# Self-Study: A Minibinder Against PqqD

The target is coenzyme PQQ synthesis protein D (PqqD) from Bacillaceae.

Target sequence: MSLKCECAKNINIVEIDNEWIIMDTENFTVTKVNAIGAYILEEVRGQRELEDIICNIADNYDVDLNTARSDVLIFLEELKGIGLIKNGRA

Starting binder, the first parent sequence: SNSLSAGVLSEEEEEMLKSILRKIIKKMNELDAEAYAAAYEEEEEEEEEEERPYRIRRRRFFFIGQYPISELLGLNEEEIKLLVIYVQIFQNQ

Computed backbone of the complex, before any changes:
Amino acid sequence: MSLKCECAKNINIVEIDNEWIIMDTENFTVTKVNAIGAYILEEVRGQRELEDIICNIADNYDVDLNTARSDVLIFLEELKGIGLIKNGRA
Amino acid sequence: SNSLSAGVLSEEEEEMLKSILRKIIKKMNELDAEAYAAAYEEEEEEEEEEERPYRIRRRRFFFIGQYPISELLGLNEEEIKLLVIYVQIFQNQ
């Protein structure tokens, strides 16, 4: 199973009044996330390795690595379910 | 003025875009509240403080839901495409 994730094309991450939305300019949808969710999506868009994203989350938010991994993986699965991220194989 | 060909938004266009985005967020919050009420039927489950499954650790990654733009604003297809272009220009500044 590949752990690579790939961001869907044409998404825009916008912050307004401490609220974060993701506008999908191909499918014309809007999704709300918090600041940490926006950070994760930016790292995926920049093609950062998943383990590096997890480690950075644990460091930046002072949380143990296992918790960060669980939260990130759950979040990524949710993003895949709504079409903002895809598996990066091929 | 037509900022599309210049790739830059005027101050007035930026403020208009932000106003539209705030309306989008407000509508999303309203729809989420309606969906929550409908799913619960509720009454019973009102306290999260007690429930907070001590282990969720106050979920740091949360998103409320995804909506088609057409459900959030009364815009036609052409207006939605224009809004998307304005957002893209705004993000590139």
């Amino acid at each position: 199973m590949s752990l690579k994730c790939e961001c869907a094309k044409n998404i825009n991450i916008v912050e307004i009044d401490n609220e974060w939305i993701i506008m999908d300019t191909e499918n014309f949808t809007v999704t709300k996330v918090n600041a940490i969710g926006a950070y994760i999506l930016e790292e995926v868009r920049g093609q950062r390795e998943l383990e590096d994203i997890i480690c950075n989350i644990a460091d930046n938010y002072d949380v143990d690595l296992n918790t960060a991994r669980s939260d990130v993986l759950i979040f990524l699965e949710e993003l895949k379910g709504i079409g903002l991220i895809k598996n990066g194989r091929a | 003025s037509n900022s599309l060909s210049a790739g830059v938004l005027s101050e007035e266009e930026e403020e208009m875009l932000k106003s539209i985005l705030r309306k989008i967020i407000k509508k999303m919050n309203e729809l989420d509240a309606e969906a929550y009420a409908a799913a619960y039927e509720e009454e019973e489950e009102e306290e999260e403080e007690e429930e907070r499954p001590y282990r969720i650790r106050r979920r740091r990654f949360f998103f409320i839901g995804q909506y088609p733009i057409s459900e959030l604003l009364g815009l036609n297809e052409e207006e939605i495409k224009l809004l998307v272009i304005y957002v893209q220009i705004f993000q590139n500044q």

Every structure and every verdict on binding below is computed from modelled interfaces, not measured in an experiment.

## Helix 1, helix 3 and the K32 edge

Trial 1. What follows from L to N at position 21, M to Q at position 28, L to I at position 83 and Q to N at position 91?

Result: The variant is far inferior by the score, and the parent sequence stays. In the parent, binder L21 sits on the target's I16, M28 covers V30, T31 and K32, and L83 only grazes M23. The side chain of Q91 hydrogen-bonds to the backbone of I13 and rests on V14. The variant has no reliable modelled placement, so its contacts cannot be read. Polar N21 and Q28 probably suit these greasy neighbors less well than L and M, but the four substitutions are not separated.

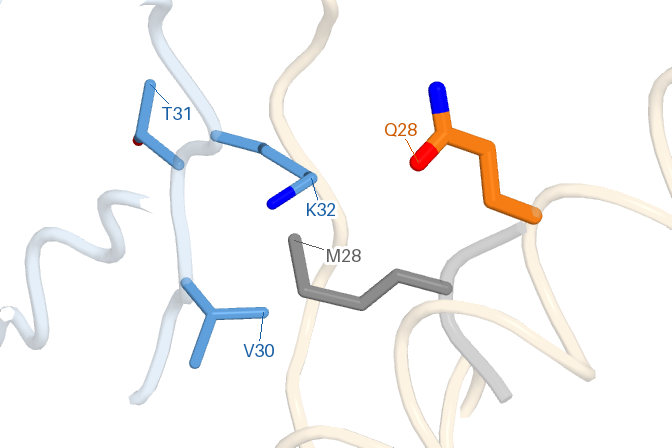
M28Q on the binder, old side chain gray and new one orange, with target residues V30, T31 and K32 in blue. Dashes in these pictures mark polar contacts in a single prediction; the discussion ignores those that don't recur across predictions.

Trial 2. How does the parent sequence respond to I to M at position 64, L to F at position 72 and I to L at position 80?

Result: Affinity is expected to be greatly reduced, so none of the three is kept. Binder I64 pairs backbone to backbone with the target's K32; M64 loses that pairing and touches V33 instead. F72 still meets V30, as L72 does. I80 rests on F28, whereas L80 has no steady contact. Elsewhere, Q66 loses its bond to the backbone of I82. The missing hydrophobic contact at position 80 may contribute.

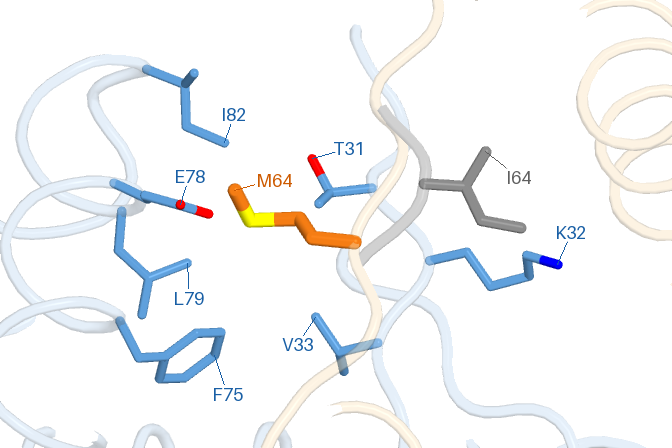
I64M on the binder, with target residues T31, K32, V33, F75, E78, L79 and I82.

Trial 3. What do I to V at position 24, K to E at position 81, V to L at position 87 and Q to H at position 88 do together?

Result: By the score this combination is far inferior, and the parent sequence is unchanged. V24 keeps I24's contact with the target's V30. E81 loses K81's contact with F28, and H88 loses both the hydrogen bond and the packing that Q88 has with T25. L87 trades N12 for T25 while holding M23. The whole binder also shifts, so these changes cannot be pinned on single residues. One inference is that E, shorter than K, reaches F28 less easily.

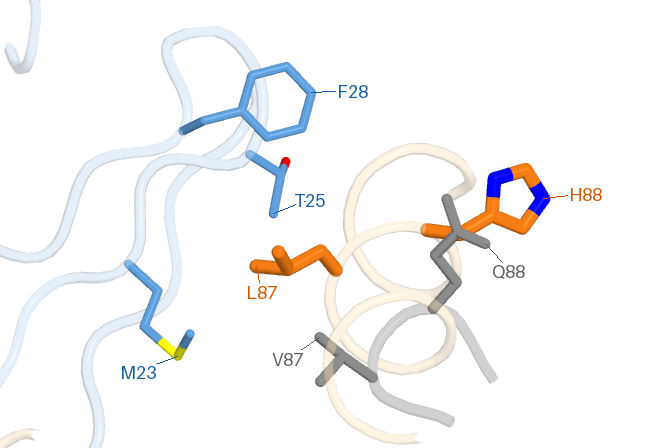
V87L and Q88H, with the old binder laid onto the new pose, beside target residues M23, T25 and F28.

Trial 4. Can the binder take R to I at position 22, R to K at position 59 and L to E at position 72?

Result: It is expected to lose much of its affinity, and the substitutions are dropped. Binder R22 forms a salt bridge with the target's D17 and packs on D17 and I16; I22 only brushes I16. Position 59 has no steady contact before or after. L72 rests on V30, and E72 does not. The likeliest reason is that uncharged I22 cannot answer the negative charge of D17, though E72 may share the blame.

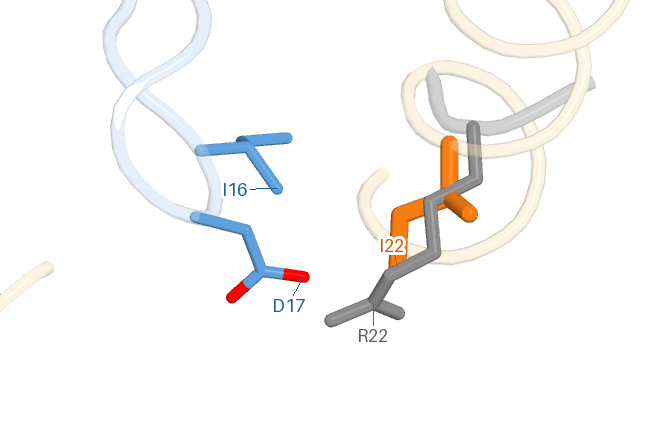
R22I on the binder, with target residues I16 and D17.

## The loop beside T29, K32 and I82

Trial 5. What is the effect of I to V at position 25, F to V at position 63, I to G at position 64 and Q to R at position 66?

Result: The variant is level with the parent sequence by the score and is not carried forward. V25 gives up the target's I16 but keeps E19 and I21. F63 spans T31, K32, V33, F75, E78 and I82; V63 keeps only F75. G64 retains the backbone pairing with K32 and, having no side chain, loses the packing. R66 keeps I82 but loses Q66's hydrogen bonds to T29, T31 and the backbone of I82. New contacts from binder M28 to I21 and from F62 to K32 and V33 may offset some of these losses.

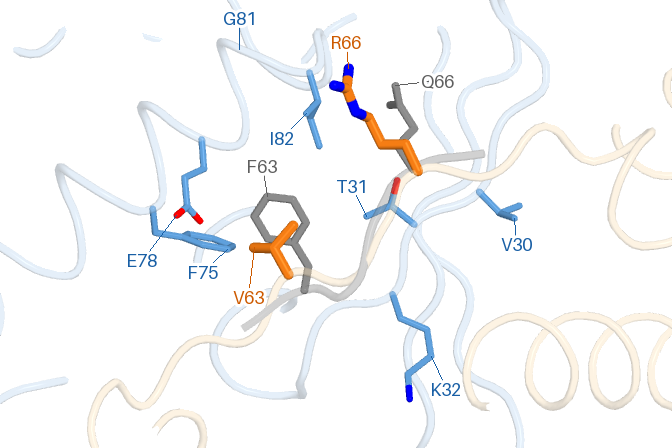
Q66R and F63V on the binder, with target residues V30, T31, K32, F75, E78, G81 and I82.

Trial 6. What changes with N to E at position 29, F to P at position 63 and V to L at position 84?

Result: This variant is superior by the score; all three substitutions are carried forward in a new parent sequence. N29 hydrogen-bonds to the target's K32, while E29 lies near the like-charged E19. P63 drops all of F63's contacts. L84 keeps V84's hold on T25 and F28 and adds M23. Binder L21 moves from I16 to M23, and Y54 gains I36 and I57. The larger side chain at position 84 may help by reaching M23, but no trial isolates it, and the changes at 29 and 63 look unfavorable on contacts alone.

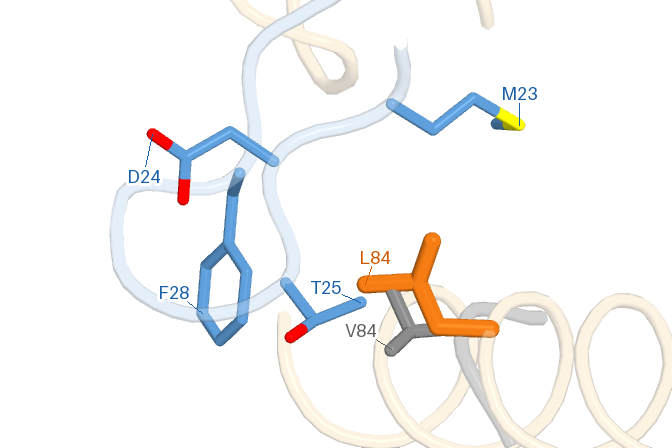
V84L on the binder, with target residues M23, D24, T25 and F28.

## The Y54 to R58 stretch and its neighbors

Trial 7. What happens to the new parent sequence with L to N at position 21, Y to K at position 54, I to Y at position 56 and R to E at position 58?

Result: A large loss of affinity is expected, and the parent sequence stands. There, binder Y54 packs among the target's I36, I57, Y61, V63 and D71 and hydrogen-bonds to D71. I56 bonds through its backbone to N34 and sits against I36, I40, D71, V72 and F75. L21 meets M23, and R58 barely reaches N34. The variant settles into no trustworthy pose. K54 lacks the aromatic ring that Y54 lays among these residues, which may be part of the cause.

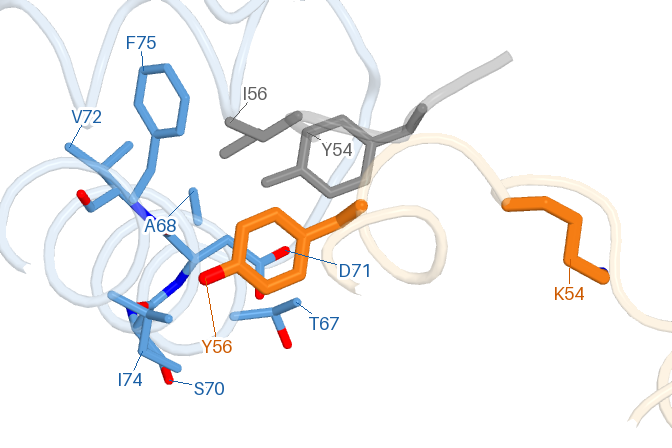
I56Y and Y54K, with the variant laid onto the earlier design's pose, beside target residues T67, A68, S70, D71, V72, I74 and F75.

Trial 8. How does the binder fare with L to H at position 21, R to K at position 22, G to D at position 65 and E to L at position 77?

Result: Far inferior by the score, the variant is set aside. In the parent, L21 rests on the target's M23, R22 pairs with D17 and touches I16, G65 pairs backbone to backbone with K32, and E77 lies on F28. The model cannot place the variant dependably. K22 keeps the positive charge, so a lost charge there is not the explanation. Polar H21 is perhaps a poorer partner for M23 than L21.

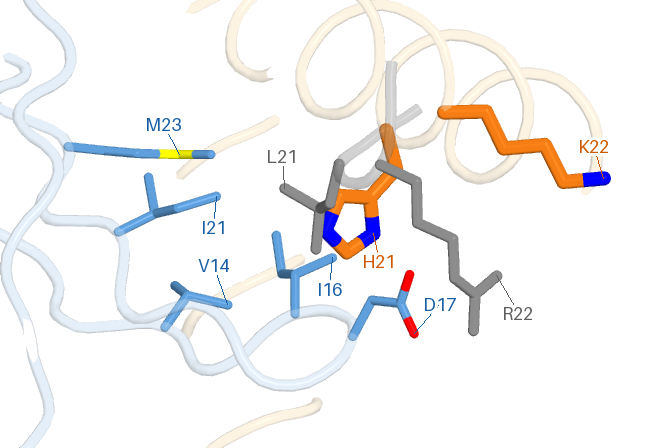
L21H and R22K on the binder, with target residues V14, I16, D17, I21 and M23.

Trial 9. Are I to L at position 56, I to Y at position 69 and Q to Y at position 88 tolerated?

Result: Not according to the prediction, which expects a large drop in affinity; the parent sequence remains. Binder I56 has the contacts described in trial 7. I69 pairs with the backbone of the target's F28 and packs on F28, T29 and V30. Q88 only skims N12. With no reliable pose for the variant, the new contacts are unknown. Y69 is much bulkier than I69 and may not fit the same space, though I56L, a modest change, is also present.

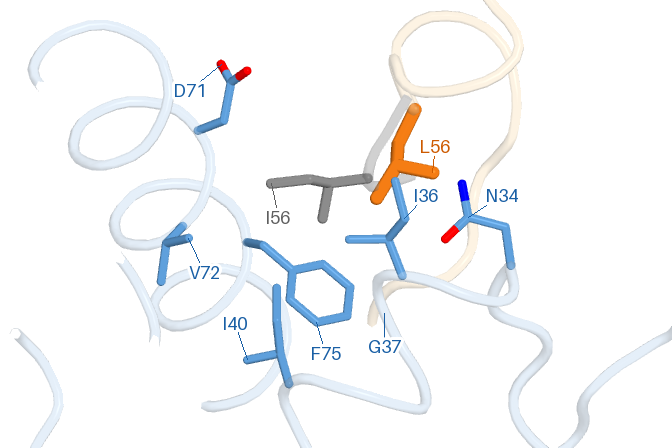
I56L, with the variant laid onto the earlier design's pose, beside target residues N34, I36, G37, I40, D71, V72 and F75.

Trial 10. What comes of R to D at position 57, R to E at position 58, L to F at position 72 and K to A at position 81?

Result: The score puts this variant far below the parent sequence, which is retained. Binder R57 packs on the target's E78 and forms a salt bridge with it. R58 scarcely meets N34, L72 rests on V30 and K81 lies on F28. Again the variant has no dependable placement. D57 would set a negative charge where the partner is E78, so repulsion is a plausible contributor.

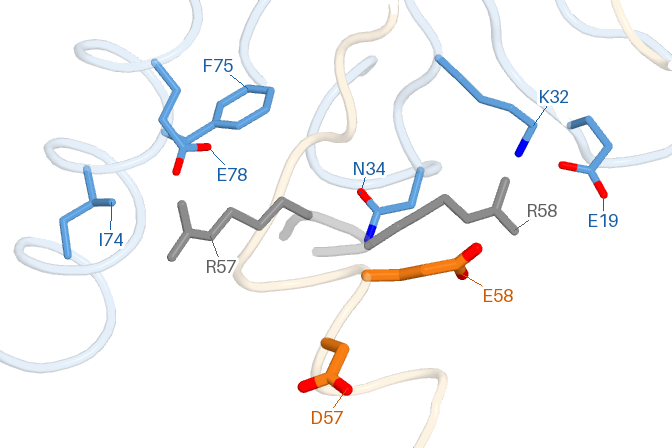
R57D and R58E, with the variant laid onto the earlier design's pose, beside target residues E19, K32, N34, I74, F75 and E78.

Trial 11. And R to S at position 57, F to V at position 62, Y to H at position 67 and L to Y at position 72?

Result: This too is far inferior by the score, and nothing is carried forward. The parent has R57 paired with the target's E78, F62 just touching E78, Y67 pairing backbone to backbone with V30, and L72 packed on V30. The variant's pose is too uncertain to show what replaces them. S57 has no charge to offer E78, which may matter, but four substitutions act at once.

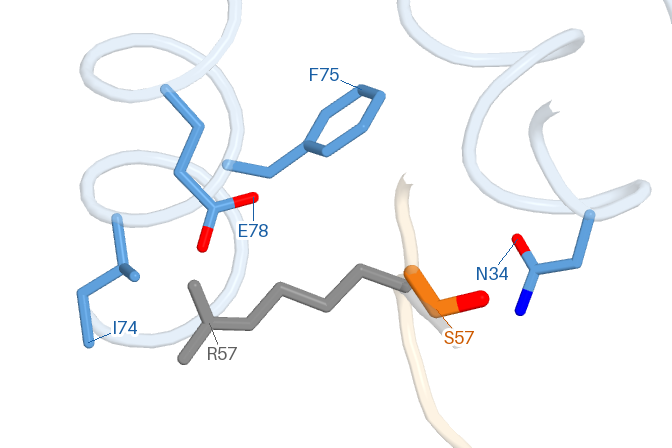
R57S on the binder, with target residues N34, I74, F75 and E78.

## Helix 1 near E19, and the Q66 to I69 segment

Trial 12. What do K to Y at position 18, L to M at position 21, E to D at position 29 and Q to Y at position 66 do?

Result: They are expected to reduce affinity greatly, so the parent sequence holds. Y18 barely touches the target's I16, which K18 packs against. M21 gains V14 and I16 while keeping M23. D29 stays near like-charged E19 but forms a salt bridge with K32. Y66 keeps T29 and I82 but loses Q66's hydrogen bonds to T31 and the backbone of I82. Binder R22 also loses its packing on I16 and D17. The weaker hold on I16 by positions 18 and 22 may outweigh the gains.

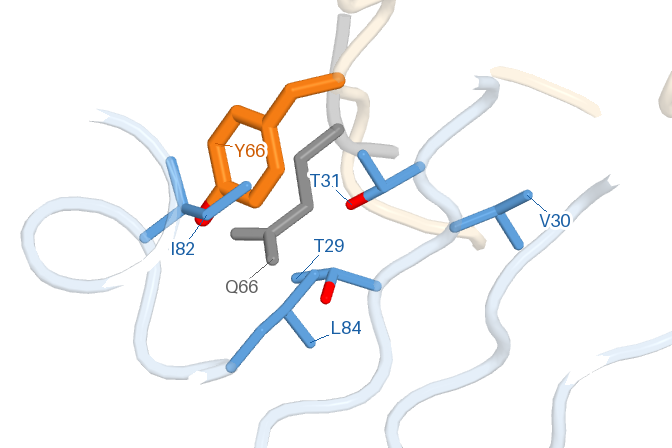
Q66Y on the binder, with target residues T29, V30, T31, I82 and L84.

Trial 13. What follows from I to L at position 25, F to A at position 62 and I to A at position 69?

Result: The outcome is far inferior by the score, and the substitutions are not kept. L25 touches the same target residues as I25: I16, E19 and I21. A62 loses only F62's faint contact with E78. A69 keeps the backbone pairing with F28 but loses the packing on F28, T29 and V30. Small A69 probably leaves that surface poorly covered.

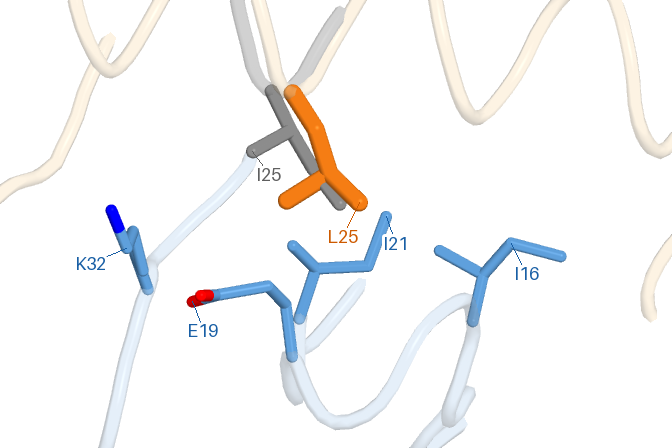
I25L on the binder, with target residues I16, E19, I21 and K32.

Trial 14. Does the binder accept E to H at position 29, Q to R at position 66 and Y to M at position 67?

Result: Affinity is expected to fall sharply, and the parent sequence is kept. H29 hydrogen-bonds to the target's E19, in place of E29's like-charge clash. R66 loses Q66's hydrogen bonds and only grazes T29, G81 and I82. M67 loses Y67's backbone pairing with V30, and binder I56 loses its backbone bond to N34. These broken hydrogen bonds may cost more than H29 gains.

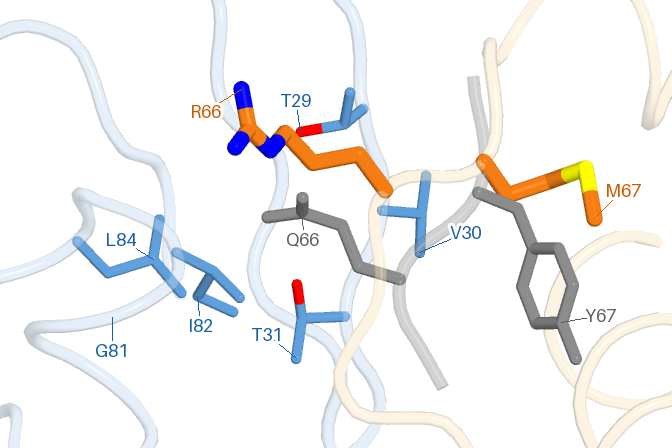
Q66R and Y67M on the binder, with target residues T29, V30, T31, G81, I82 and L84.

## R55, I64 and the surface around F28

Trial 15. What is the effect of R to L at position 55, R to Q at position 58 and I to W at position 64?

Result: The score is level with that of the parent sequence, which stays in place. L55 loses R55's backbone bond to the target's N34, and Q58 loses a faint touch on the same residue. I64 packs on T31 and E78, while the larger W64 only skims K32. Binder Y54 also lets go of I36, I57 and Y61. The listed contacts show only losses, so they do not explain the unchanged score.

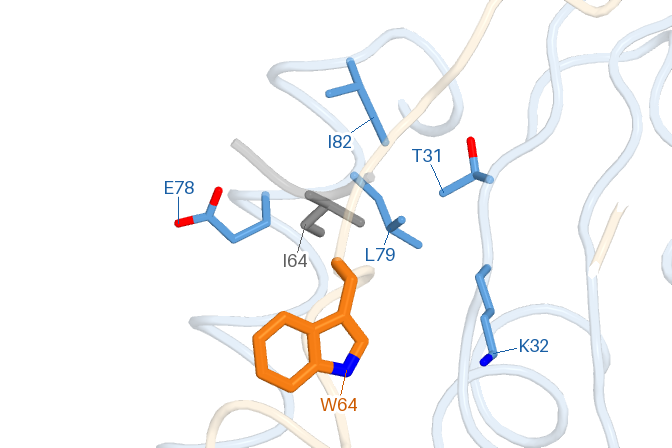
I64W on the binder, with target residues T31, K32, E78, L79 and I82.

Trial 16. How do R to H at position 55, K to I at position 81 and L to Y at position 84 compare?

Result: Together they are inferior by the score, and the parent sequence is retained. H55 loses the backbone bond to the target's N34. I81 still packs on F28. Y84 keeps M23, T25 and F28, adds D24 and hydrogen-bonds to the backbone of T29. Binder Y54, however, loses I36, I57 and its hydrogen bond to D71. That lost polar contact may outweigh the gains at position 84.

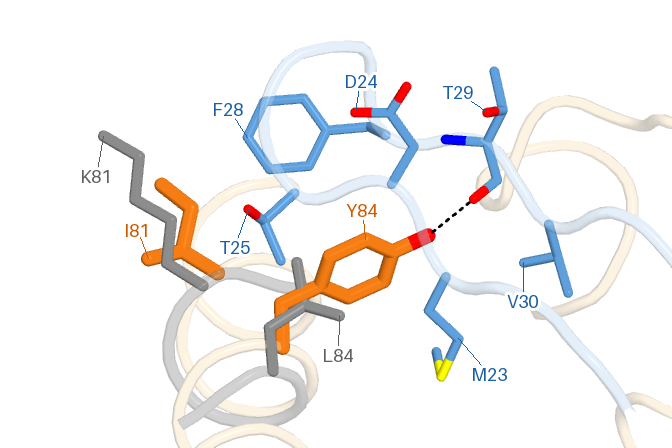
L84Y and K81I on the binder, with target residues M23, D24, T25, F28, T29 and V30.

Trial 17. What happens with I to V at position 25, F to N at position 62, I to V at position 80 and Q to E at position 88?

Result: Affinity is expected to be enhanced, and all four substitutions enter the parent sequence. V25 keeps the target's E19, gains K32 and loses I16 and I21. N62 has no steady contact, where F62 had only a faint one. V80 still packs on F28, and E88 skims N12 as Q88 does. Binder L21 regains I16, but L72 loses V30 and G65 loses its pairing with K32. With gains and losses this mixed, the contacts do not explain the improvement.

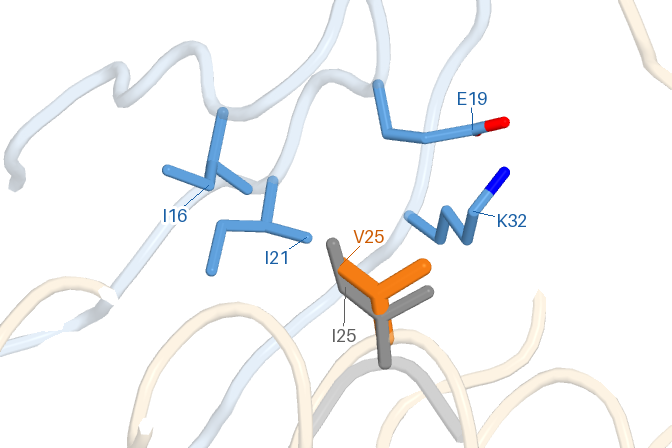
I25V on the binder, with target residues I16, E19, I21 and K32.

The best design overall is this last parent sequence, superior to the starting binder by the score. It carries N29E, F63P and V84L from trial 6 and I25V, F62N, I80V and Q88E from trial 17.

Final binder: SNSLSAGVLSEEEEEMLKSILRKIVKKMEELDAEAYAAAYEEEEEEEEEEERPYRIRRRRFNPIGQYPISELLGLNEEEVKLLLIYVEIFQNQ

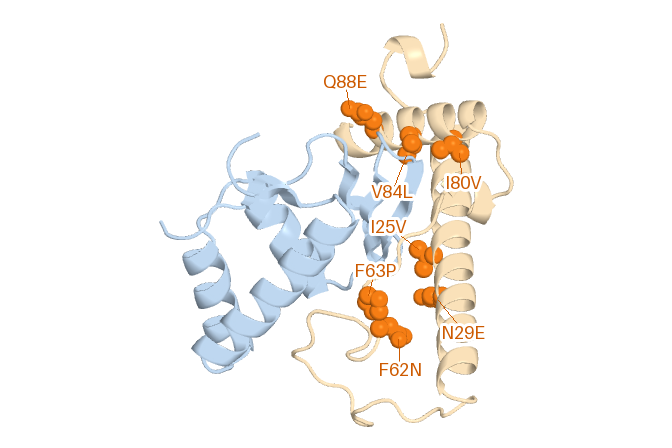
The whole final complex, target pale blue and binder pale orange, with side chains that differ from the start as orange spheres.

## What this target wants from a binder

The predictions favor greasy side chains on the helices. L21 faces the target's V14, I16 and M23; N, H and M there all appear in far inferior variants, though always in company. I69 covers F28, T29 and V30, and neither smaller A nor bulkier Y is favored. Around F28, L84 and V80 belong to the best design, and K81 stays in contact where E, A and I sit in inferior variants.

In the loop, they favor aromatic Y54 beside D71, and I56 against I36, I40, V72 and F75. They also favor positive charge facing the target's acids: R57 toward E78 and R22 toward D17. Charge alone may not suffice, since K22 also sits in a far inferior variant. Y67 pairs through its backbone with V30, and Q66 bonds to T29 and the backbone of I82. R66 is level once and far inferior once, so that lesson is less firm.

Some positions look more forgiving. P63 and N62 occur in superior variants despite having no steady contact, and G64 and W64 occur in level ones. Contact count alone is therefore a poor guide.

What the predictions advise against is polar residues on the I16 and M23 surface, acids facing E78, and the loss of Y54's bond to D71. Because every trial combines several substitutions, each of these lessons is a lead to test singly.